Side-chain preferences of a nanobody against a Nitrosococcus XRE-family regulator

The target was an XRE-family transcriptional regulator from Nitrosococcus, possibly a single domain of the full protein. Its site spanned several helices and adjoining loops, where alanines and leucines lay among polar and charged residues.

Target sequence: MSVGKNIKGLRIAAGLTQTQLAKEARINQSGLSKIEREENESITLPTLRKIAKALDCSVVALLEDKDKGKKLRELT

Starting nanobody sequence: QLQLVESGGGLVQAGGSMRLSCAASGTIHIYVMGWHRQAPGKQRELVAKIVAGRTDYDDSVKGRFTISRDNTKNTVYLQMNSLKVEDTAVYYCAAQDLFDPDTVYWGQGTQVTVSS

Computed backbone of the complex, before any changes:
Amino acid sequence: MSVGKNIKGLRIAAGLTQTQLAKEARINQSGLSKIEREENESITLPTLRKIAKALDCSVVALLEDKDKGKKLRELT
Amino acid sequence: QLQLVESGGGLVQAGGSMRLSCAASGTIHIYVMGWHRQAPGKQRELVAKIVAGRTDYDDSVKGRFTISRDNTKNTVYLQMNSLKVEDTAVYYCAAQDLFDPDTVYWGQGTQVTVSS
Repeated sequence: MSVGKNIKGLRIAAGLTQTQLAKEARINQSGLSKIEREENESITLPTLRKIAKALDCSVVALLEDKDKGKKLRELT
Repeated sequence: QLQLVESGGGLVQAGGSMRLSCAASGTIHIYVMGWHRQAPGKQRELVAKIVAGRTDYDDSVKGRFTISRDNTKNTVYLQMNSLKVEDTAVYYCAAQDLFDPDTVYWGQGTQVTVSS
């Protein structure tokens, strides 16, 4: 699922640690870490909404797959 | 390919205010959006950027310029207050791809001229 990659990408671009984003989204840091590593296959819509608000984006943006036909930064 | 079109530039008296707009051809909330400027004979420099609701400014414009965005209109703004002659430059809107940081889309630029 690309949701974790989108969250991590936005977080890093904003200069935030996982602890800082988790605090702002009002979720626990370990849960955010699992989401970013894509280890939480049942992320809830309320949790997504909290993260999206903290990152000033829509839930739809977090769900988009932006690596269509592109190599992502983990390869560069 | 994301296309960016700046508007709002022109001539303004020192101490005045001006607002630049950057209309994007697509969704902007997943890009690092920024304003850069290039004065005659100088290198293009970052003025302000916004990503994930966080803003960052060059020290020369802190307290005078404000970057903002409207994700529903796919538009980024630069509010410039207390303008100085040294703010005179061509201002460019830029969008940096989060997943391919070497990919940056640029607008055509808009001239801002501050007269004393």

All structures and outcomes were computed rather than measured, with each effect judged by comparing predicted interfaces. Numbering ran sequentially along each chain and followed no antibody scheme. Every substitution was made in the binder, on the best design so far, called the parent.

1. H29->Y changed a CDR1 histidine lying against target C57 and A61, and L98->D changed a CDR3 leucine touching target L10. The predicted consequence for complex formation was a loss. No reliable pose emerged, though a charge beside target L10 may have been costly. The starting design remained the parent.

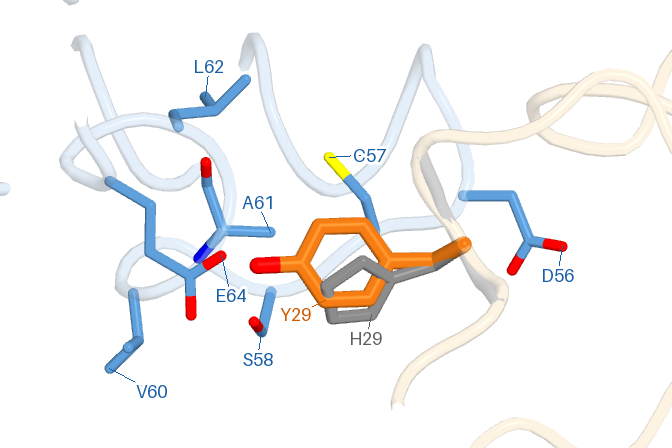
H29->Y laid onto the parent's pose near target C57, S58 and A61, with the old side chain gray, the new one orange and target residues blue. These views use one predicted model apiece and draw its polar contacts as dashes; some don't hold up in repeat predictions, and the text doesn't count them.

2. L98->V shortened the side chain on target L10, while F99->H replaced a ring resting on target K5, N6 and K66. Binding was computed to be tighter, and both substitutions were carried forward. V98 met target G9 and A13, H99 kept both lysine contacts and hydrogen-bonded to target N6, and binder D97 gained a salt bridge to target K66. A polar ring plausibly suited the asparagine, although valine may also have contributed.

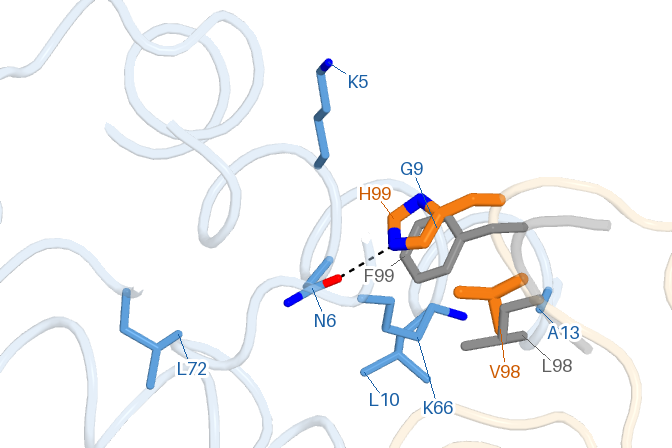
L98->V and F99->H beside target K5, N6, G9, L10, A13 and K66.

3. H29->F altered the contact with target C57 and A61, and H99->F replaced the hydrogen-bond partner of target N6. As modelled, the pair impaired binding. F29 retained only target A61. F99 touched target N6, G9 and K66 without a hydrogen bond, and binder D97 lost its salt bridge. Histidine's ring nitrogens probably mattered at one or both positions.

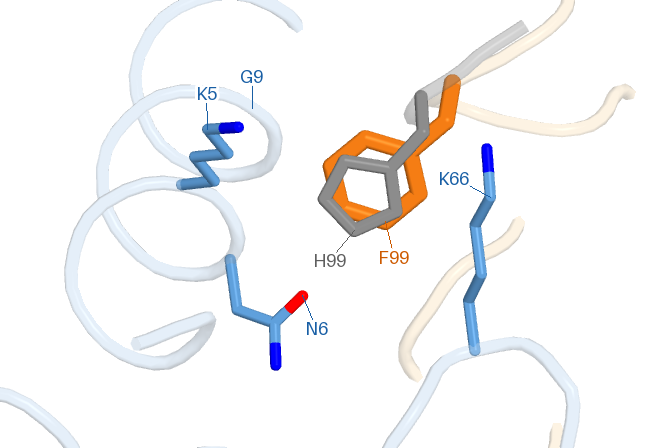
H99->F among target K5, N6, G9 and K66.

4. A52->W enlarged a CDR2 alanine sitting on target L55, and D97->Y removed the charge paired with target K66. The predicted verdict was strongly detrimental, with no dependable pose. Tryptophan may have been too large for the alanine's space, but its effect could not be separated from the tyrosine's.

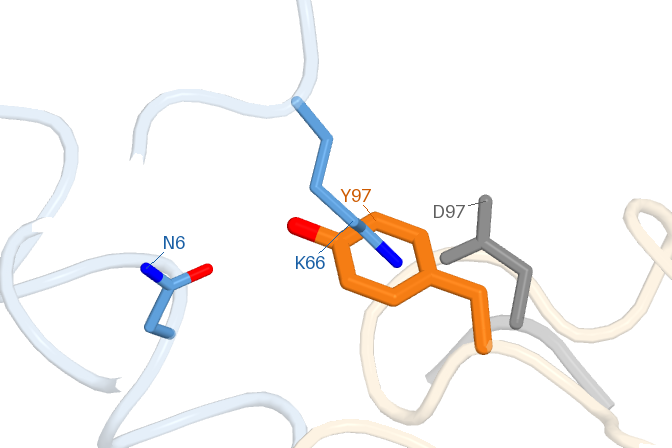
D97->Y laid onto the parent's pose near target N6 and K66.

5. V51->M and A52->V enlarged neighboring CDR2 residues, the first against target A13 and A14, the second against target L55. The variant was expected to bind far less avidly than the parent. It could not be placed with confidence, perhaps because this closely fitted patch left little room even for hydrophobic additions.

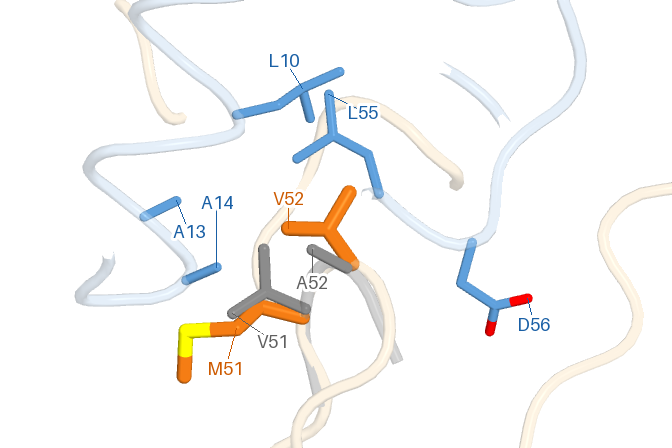
V51->M and A52->V beside target A13, A14 and L55.

6. I30->L reshaped a CDR1 residue touching target K66, and D97->R reversed the charge that paired with the same lysine. The changes increased predicted affinity, and the variant became the parent. L30 reached target N6 and L10, R97 lay against target K66, and binder R69 lost its hydrogen bond to the target D56 backbone. Leucine's different branching may have improved packing enough to outweigh the lost polar contacts.

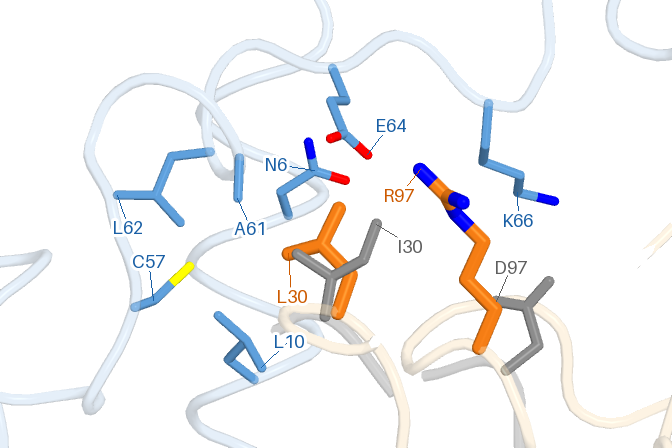
I30->L and D97->R near target N6, L10 and K66.

7. L30->A trimmed the side chain on target N6 and L10, while R97->E made the residue against target K66 acidic. Complex formation was predicted to suffer. E97 formed a salt bridge with that lysine and binder R69 regained its bonds to target D56, but A30 only grazed target L10, and binder H29 lost its contacts with target C57 and S58. The added salt bridges apparently could not compensate for a loosened CDR1.

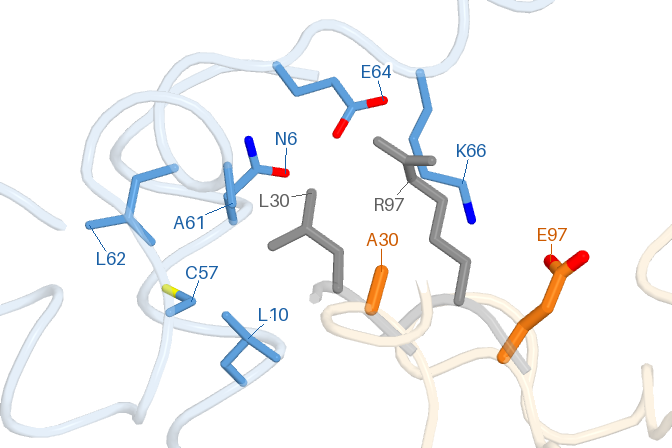
L30->A and R97->E near target N6, L10, C57 and K66.

8. L30->G removed the side chain contacting target N6 and L10, and H99->F replaced the histidine that touched target K5 and K66 and bonded to N6. Computed binding was much weaker, and the pose was uncertain. Lost packing, a more flexible CDR1 and a missing hydrogen bond were all plausible causes.

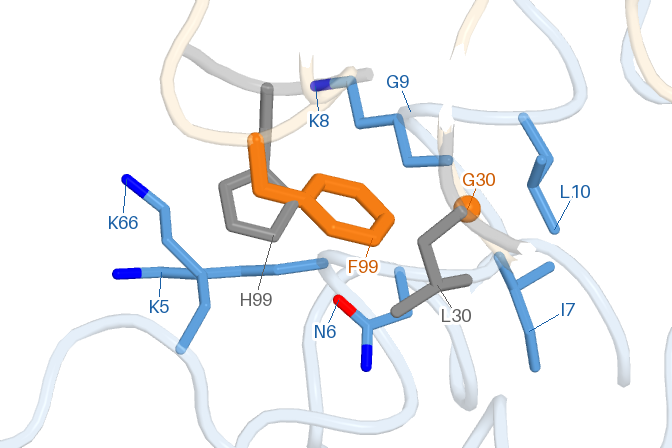
L30->G and H99->F laid onto the parent's pose near target K5, N6, L10 and K66.

9. G53->A added a methyl group where CDR2 skimmed target L55 and D56. R54->S shortened an arginine that lay on target A14 and L16, paired with E24 and hydrogen-bonded to the A54 backbone. Together they appeared in the model to impair binding severely. No trustworthy pose resulted, but serine was presumably too short to replace arginine's interactions, and glycine may have been needed for the turn.

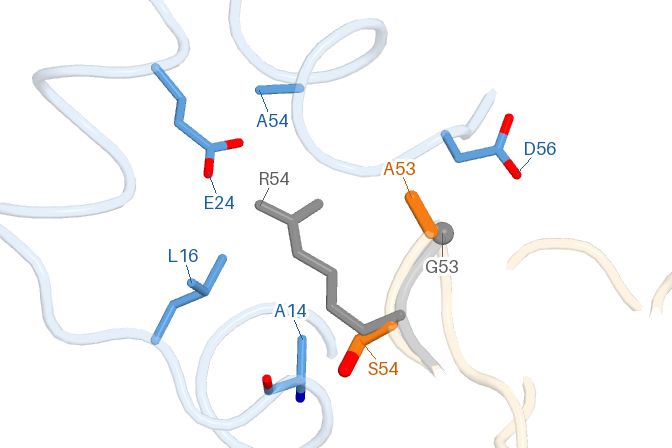
G53->A and R54->S laid onto the parent's pose near target A14, L16, E24, A54 and D56.

10. V32->T changed a CDR1 residue in marginal contact with target A13, and D100->T removed a CDR3 salt bridge to target K70. The computed verdict was inconsequential, so the parent stood. T32 stayed marginal, T100 found no consistent partner, and binder R54 lost contact with target L16. The salt bridge probably contributed little, as is common for ion pairs exposed to water.

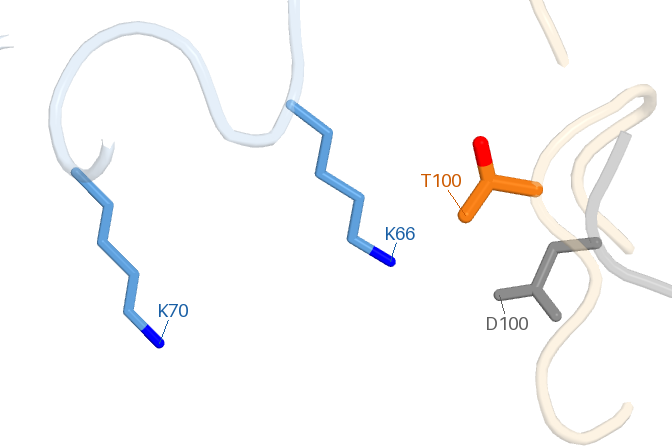
D100->T beside target K66 and K70.

11. H29->F replaced a histidine that touched target C57, S58 and A61 and bonded to the S58 backbone, while V51->M lengthened the residue on target A13 and A14. The variant was predicted to bind much less avidly than the parent and had no convincing pose. Each substitution had already appeared in a losing pair, consistent with a need for polarity at binder position 29 or compactness at 51.

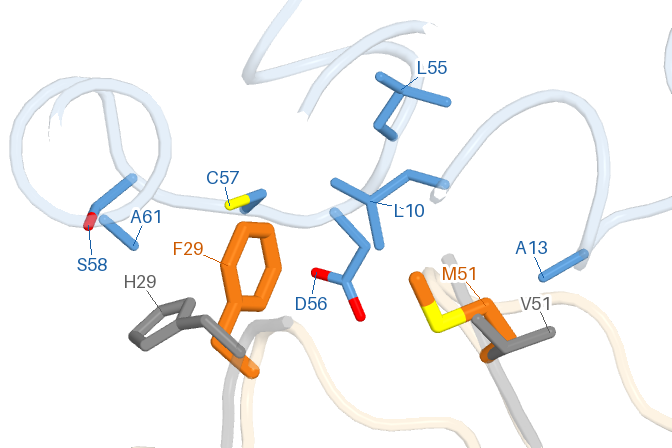
H29->F and V51->M laid onto the parent's pose near target A13, C57, S58 and A61.

12. L30->R put a charge in place of the leucine on target N6 and L10, and R97->K exchanged basic residues against target K66. The changes sharply decreased predicted affinity and left the pose unresolved. R30 seemed the likelier cause, since it replaced hydrophobic packing with a positive charge near a target lysine.

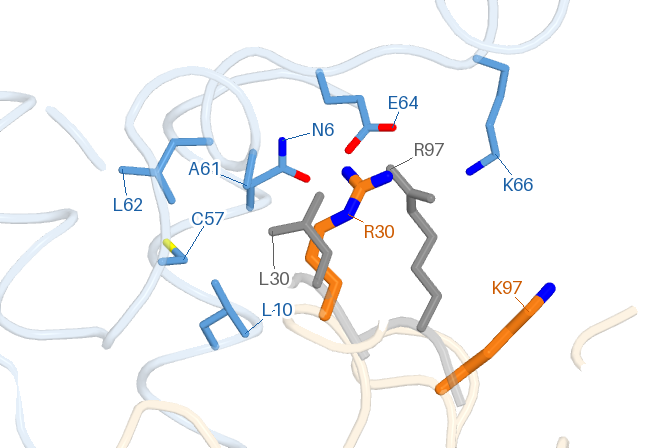
L30->R and R97->K near target N6, L10 and K66.

13. H29->L replaced the hydrogen-bond partner of the target S58 backbone, and L30->T shortened the residue on target N6 and L10. The modelled consequence was a large loss in complex formation. The binder shifted, leaving L29 on target C57 and A61 and T30 on target A61. Binder V51 left target A14, and binder N71 lost its bond to target D56, which binder R69 engaged instead. These CDR1 positions thus seemed to help seat the whole interface.

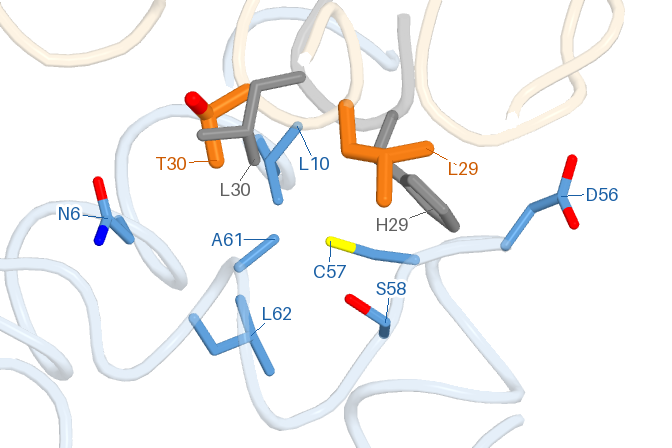
H29->L and L30->T near target N6, L10, C57, S58 and A61.

14. R54->N removed the arginine spanning target A14, L16, E24 and A54, while V98->H replaced the valine on target G9 and L10. Far weaker binding was computed, without a reliable pose. Asparagine lacked arginine's reach and charge, and histidine may have been too bulky or polar against the helix; either could have been responsible.

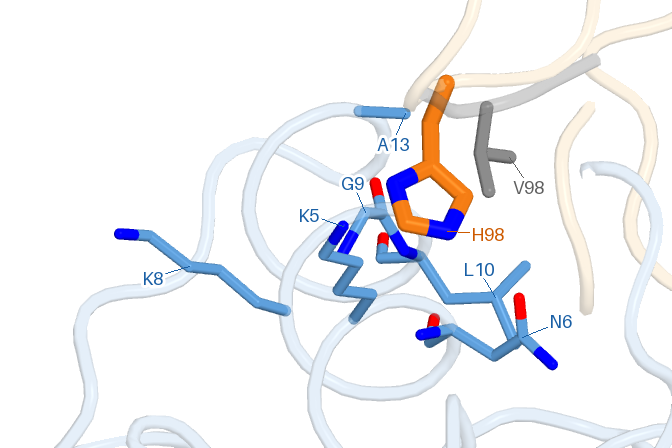
V98->H laid onto the parent's pose near target G9, L10 and A13.

15. R97->I changed the residue against target K66, and H99->N changed the one touching target K5, N6 and K66. Modelled binding appeared essentially unaffected, and the parent was kept. I97 only brushed target K66, while N99 lost the ring's packing but preserved the hydrogen bond to target N6. That bond therefore seemed more valuable than the ring itself.

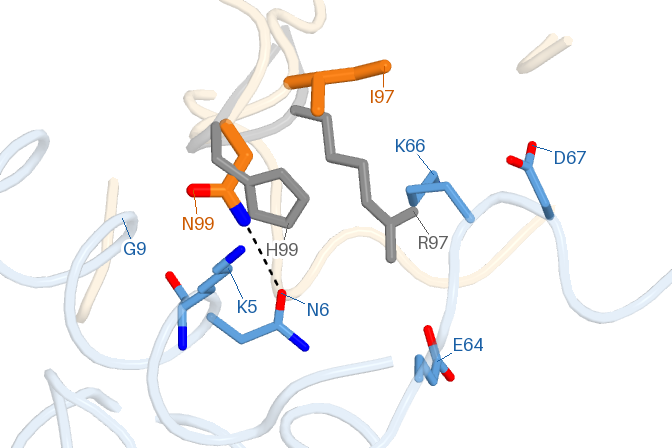
R97->I and H99->N beside target K5, N6 and K66.

16. H29->T and H99->D replaced the histidines bonded to the target S58 backbone and target N6, respectively. The prediction judged the pair detrimental. T29 touched target C57 and A61 without a hydrogen bond, D99 made no lasting contact, and binder N71 lost its bond to target D56. Polarity alone was apparently insufficient without suitable reach and bonding groups.

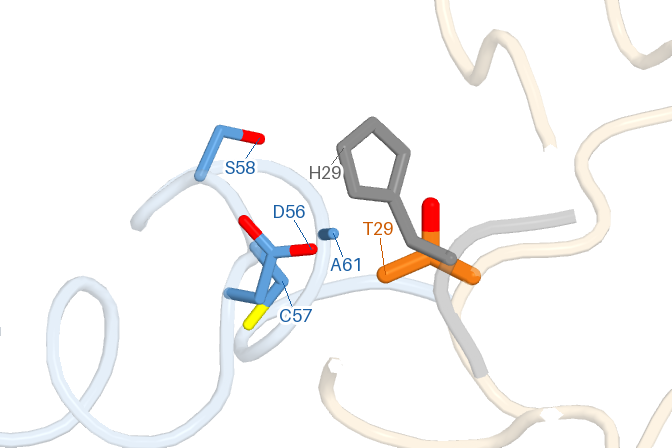
H29->T beside target D56, C57, S58 and A61.

17. H29->D put an acid in place of the histidine on target C57, S58 and A61, and R97->G removed the side chain against target K66. The variant was expected to bind more avidly, and it became the parent. D29 kept target C57 and A61 and hydrogen-bonded to both the backbone and side chain of target S58. G97 had no stable contact, and binder H99 lost its packing against target N6 while keeping the hydrogen bond. The carboxylate's fit to the serine was a likely reason, though glycine may also have relaxed CDR3 or relieved charge repulsion.

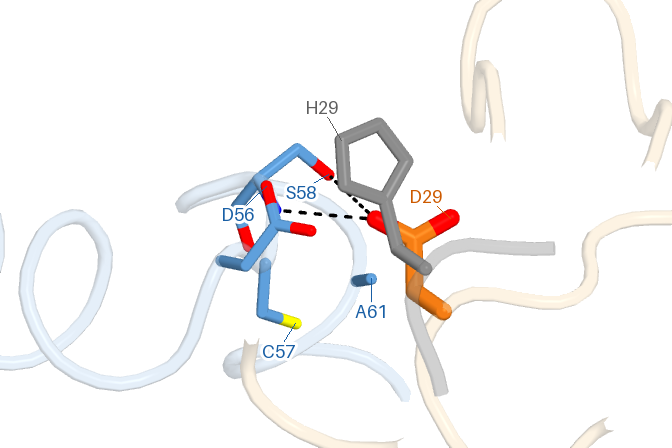
H29->D beside target D56, C57, S58 and A61.

18. G53->Y and V98->F introduced aromatic rings where glycine had skimmed target L55 and D56 and valine had fitted against target G9, L10 and A13. The changes greatly decreased predicted affinity. Y53 met target A54 and D56, and F98 met target N6, G9 and L10. However, binder R54 lost its bond to the target A54 backbone, and binder H99 left target K5. The rings probably made their contacts at their neighbors' expense.

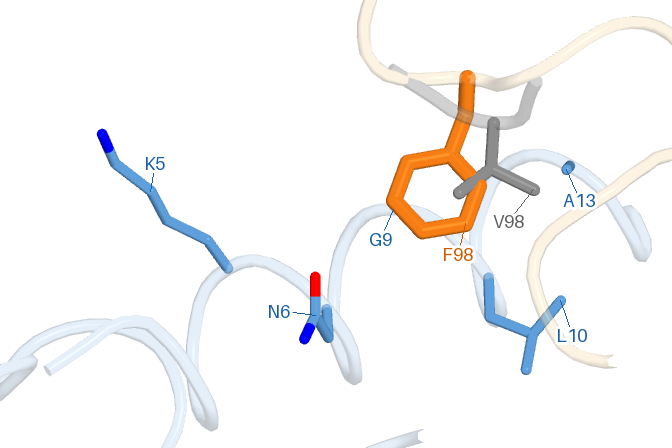
V98->F among target K5, N6, G9, L10 and A13.

19. D29->N neutralized the partner of target S58, and Y105->T shortened a CDR3 residue that scarcely reached target R73. The predicted consequence for complex formation was negligible, so the parent stayed. N29 traded target C57 and S58 for a hydrogen bond to target E64, and T105 had no regular partner. Binder L30 lost contact with target K66, and binder N71 lost its bond to target D56. The new bond may have compensated, suggesting that a charge at position 29 was not essential.

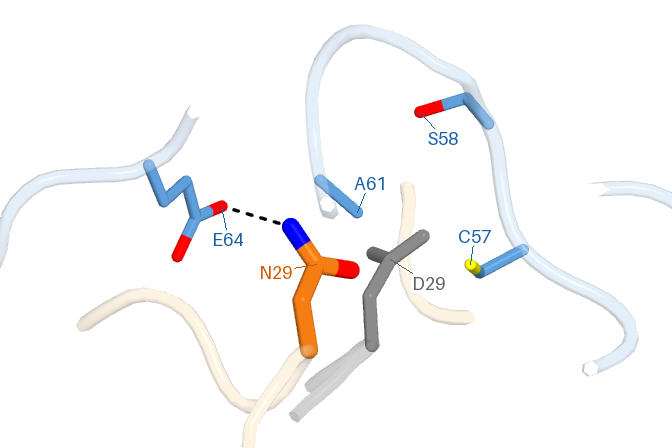
D29->N beside target C57, S58, A61 and E64.

The best design came from trial 17 and was predicted to bind far better than the start, from which it differed by H29->D, I30->L, D97->G, L98->V and F99->H.

Final nanobody sequence: QLQLVESGGGLVQAGGSMRLSCAASGTIDLYVMGWHRQAPGKQRELVAKIVAGRTDYDDSVKGRFTISRDNTKNTVYLQMNSLKVEDTAVYYCAAQGVHDPDTVYWGQGTQVTVSS

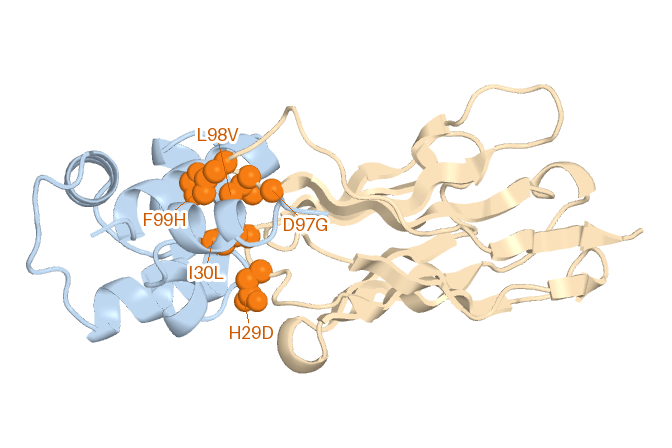
The whole final complex, with the target pale blue, the binder pale orange and side chains that differ from the start as orange spheres.

Because substitutions came in pairs, the preferences at individual positions remained inferences. In CDR1, the predictions favored a residue at 29 that hydrogen-bonded to target S58 or E64, as aspartate and asparagine did, and leucine at 30 against target N6 and L10. In CDR2, they favored keeping compact V51, A52 and G53 by target A13, A14 and L55, with R54 reaching target E24 and the A54 backbone. Framework N71 added a bond to the target D56 backbone. In CDR3, they favored valine at 98 against target G9, L10 and A13, and histidine or asparagine at 99 to bond with target N6.

Salt bridges from binder positions 97 and 100 to target K66 and K70 appeared dispensable. The predictions argued against added bulk at binder positions 51 to 53, rings or an acid at 98, small or charged residues at 30, and side chains at 29 or 99 that gave up their hydrogen bonds to the target.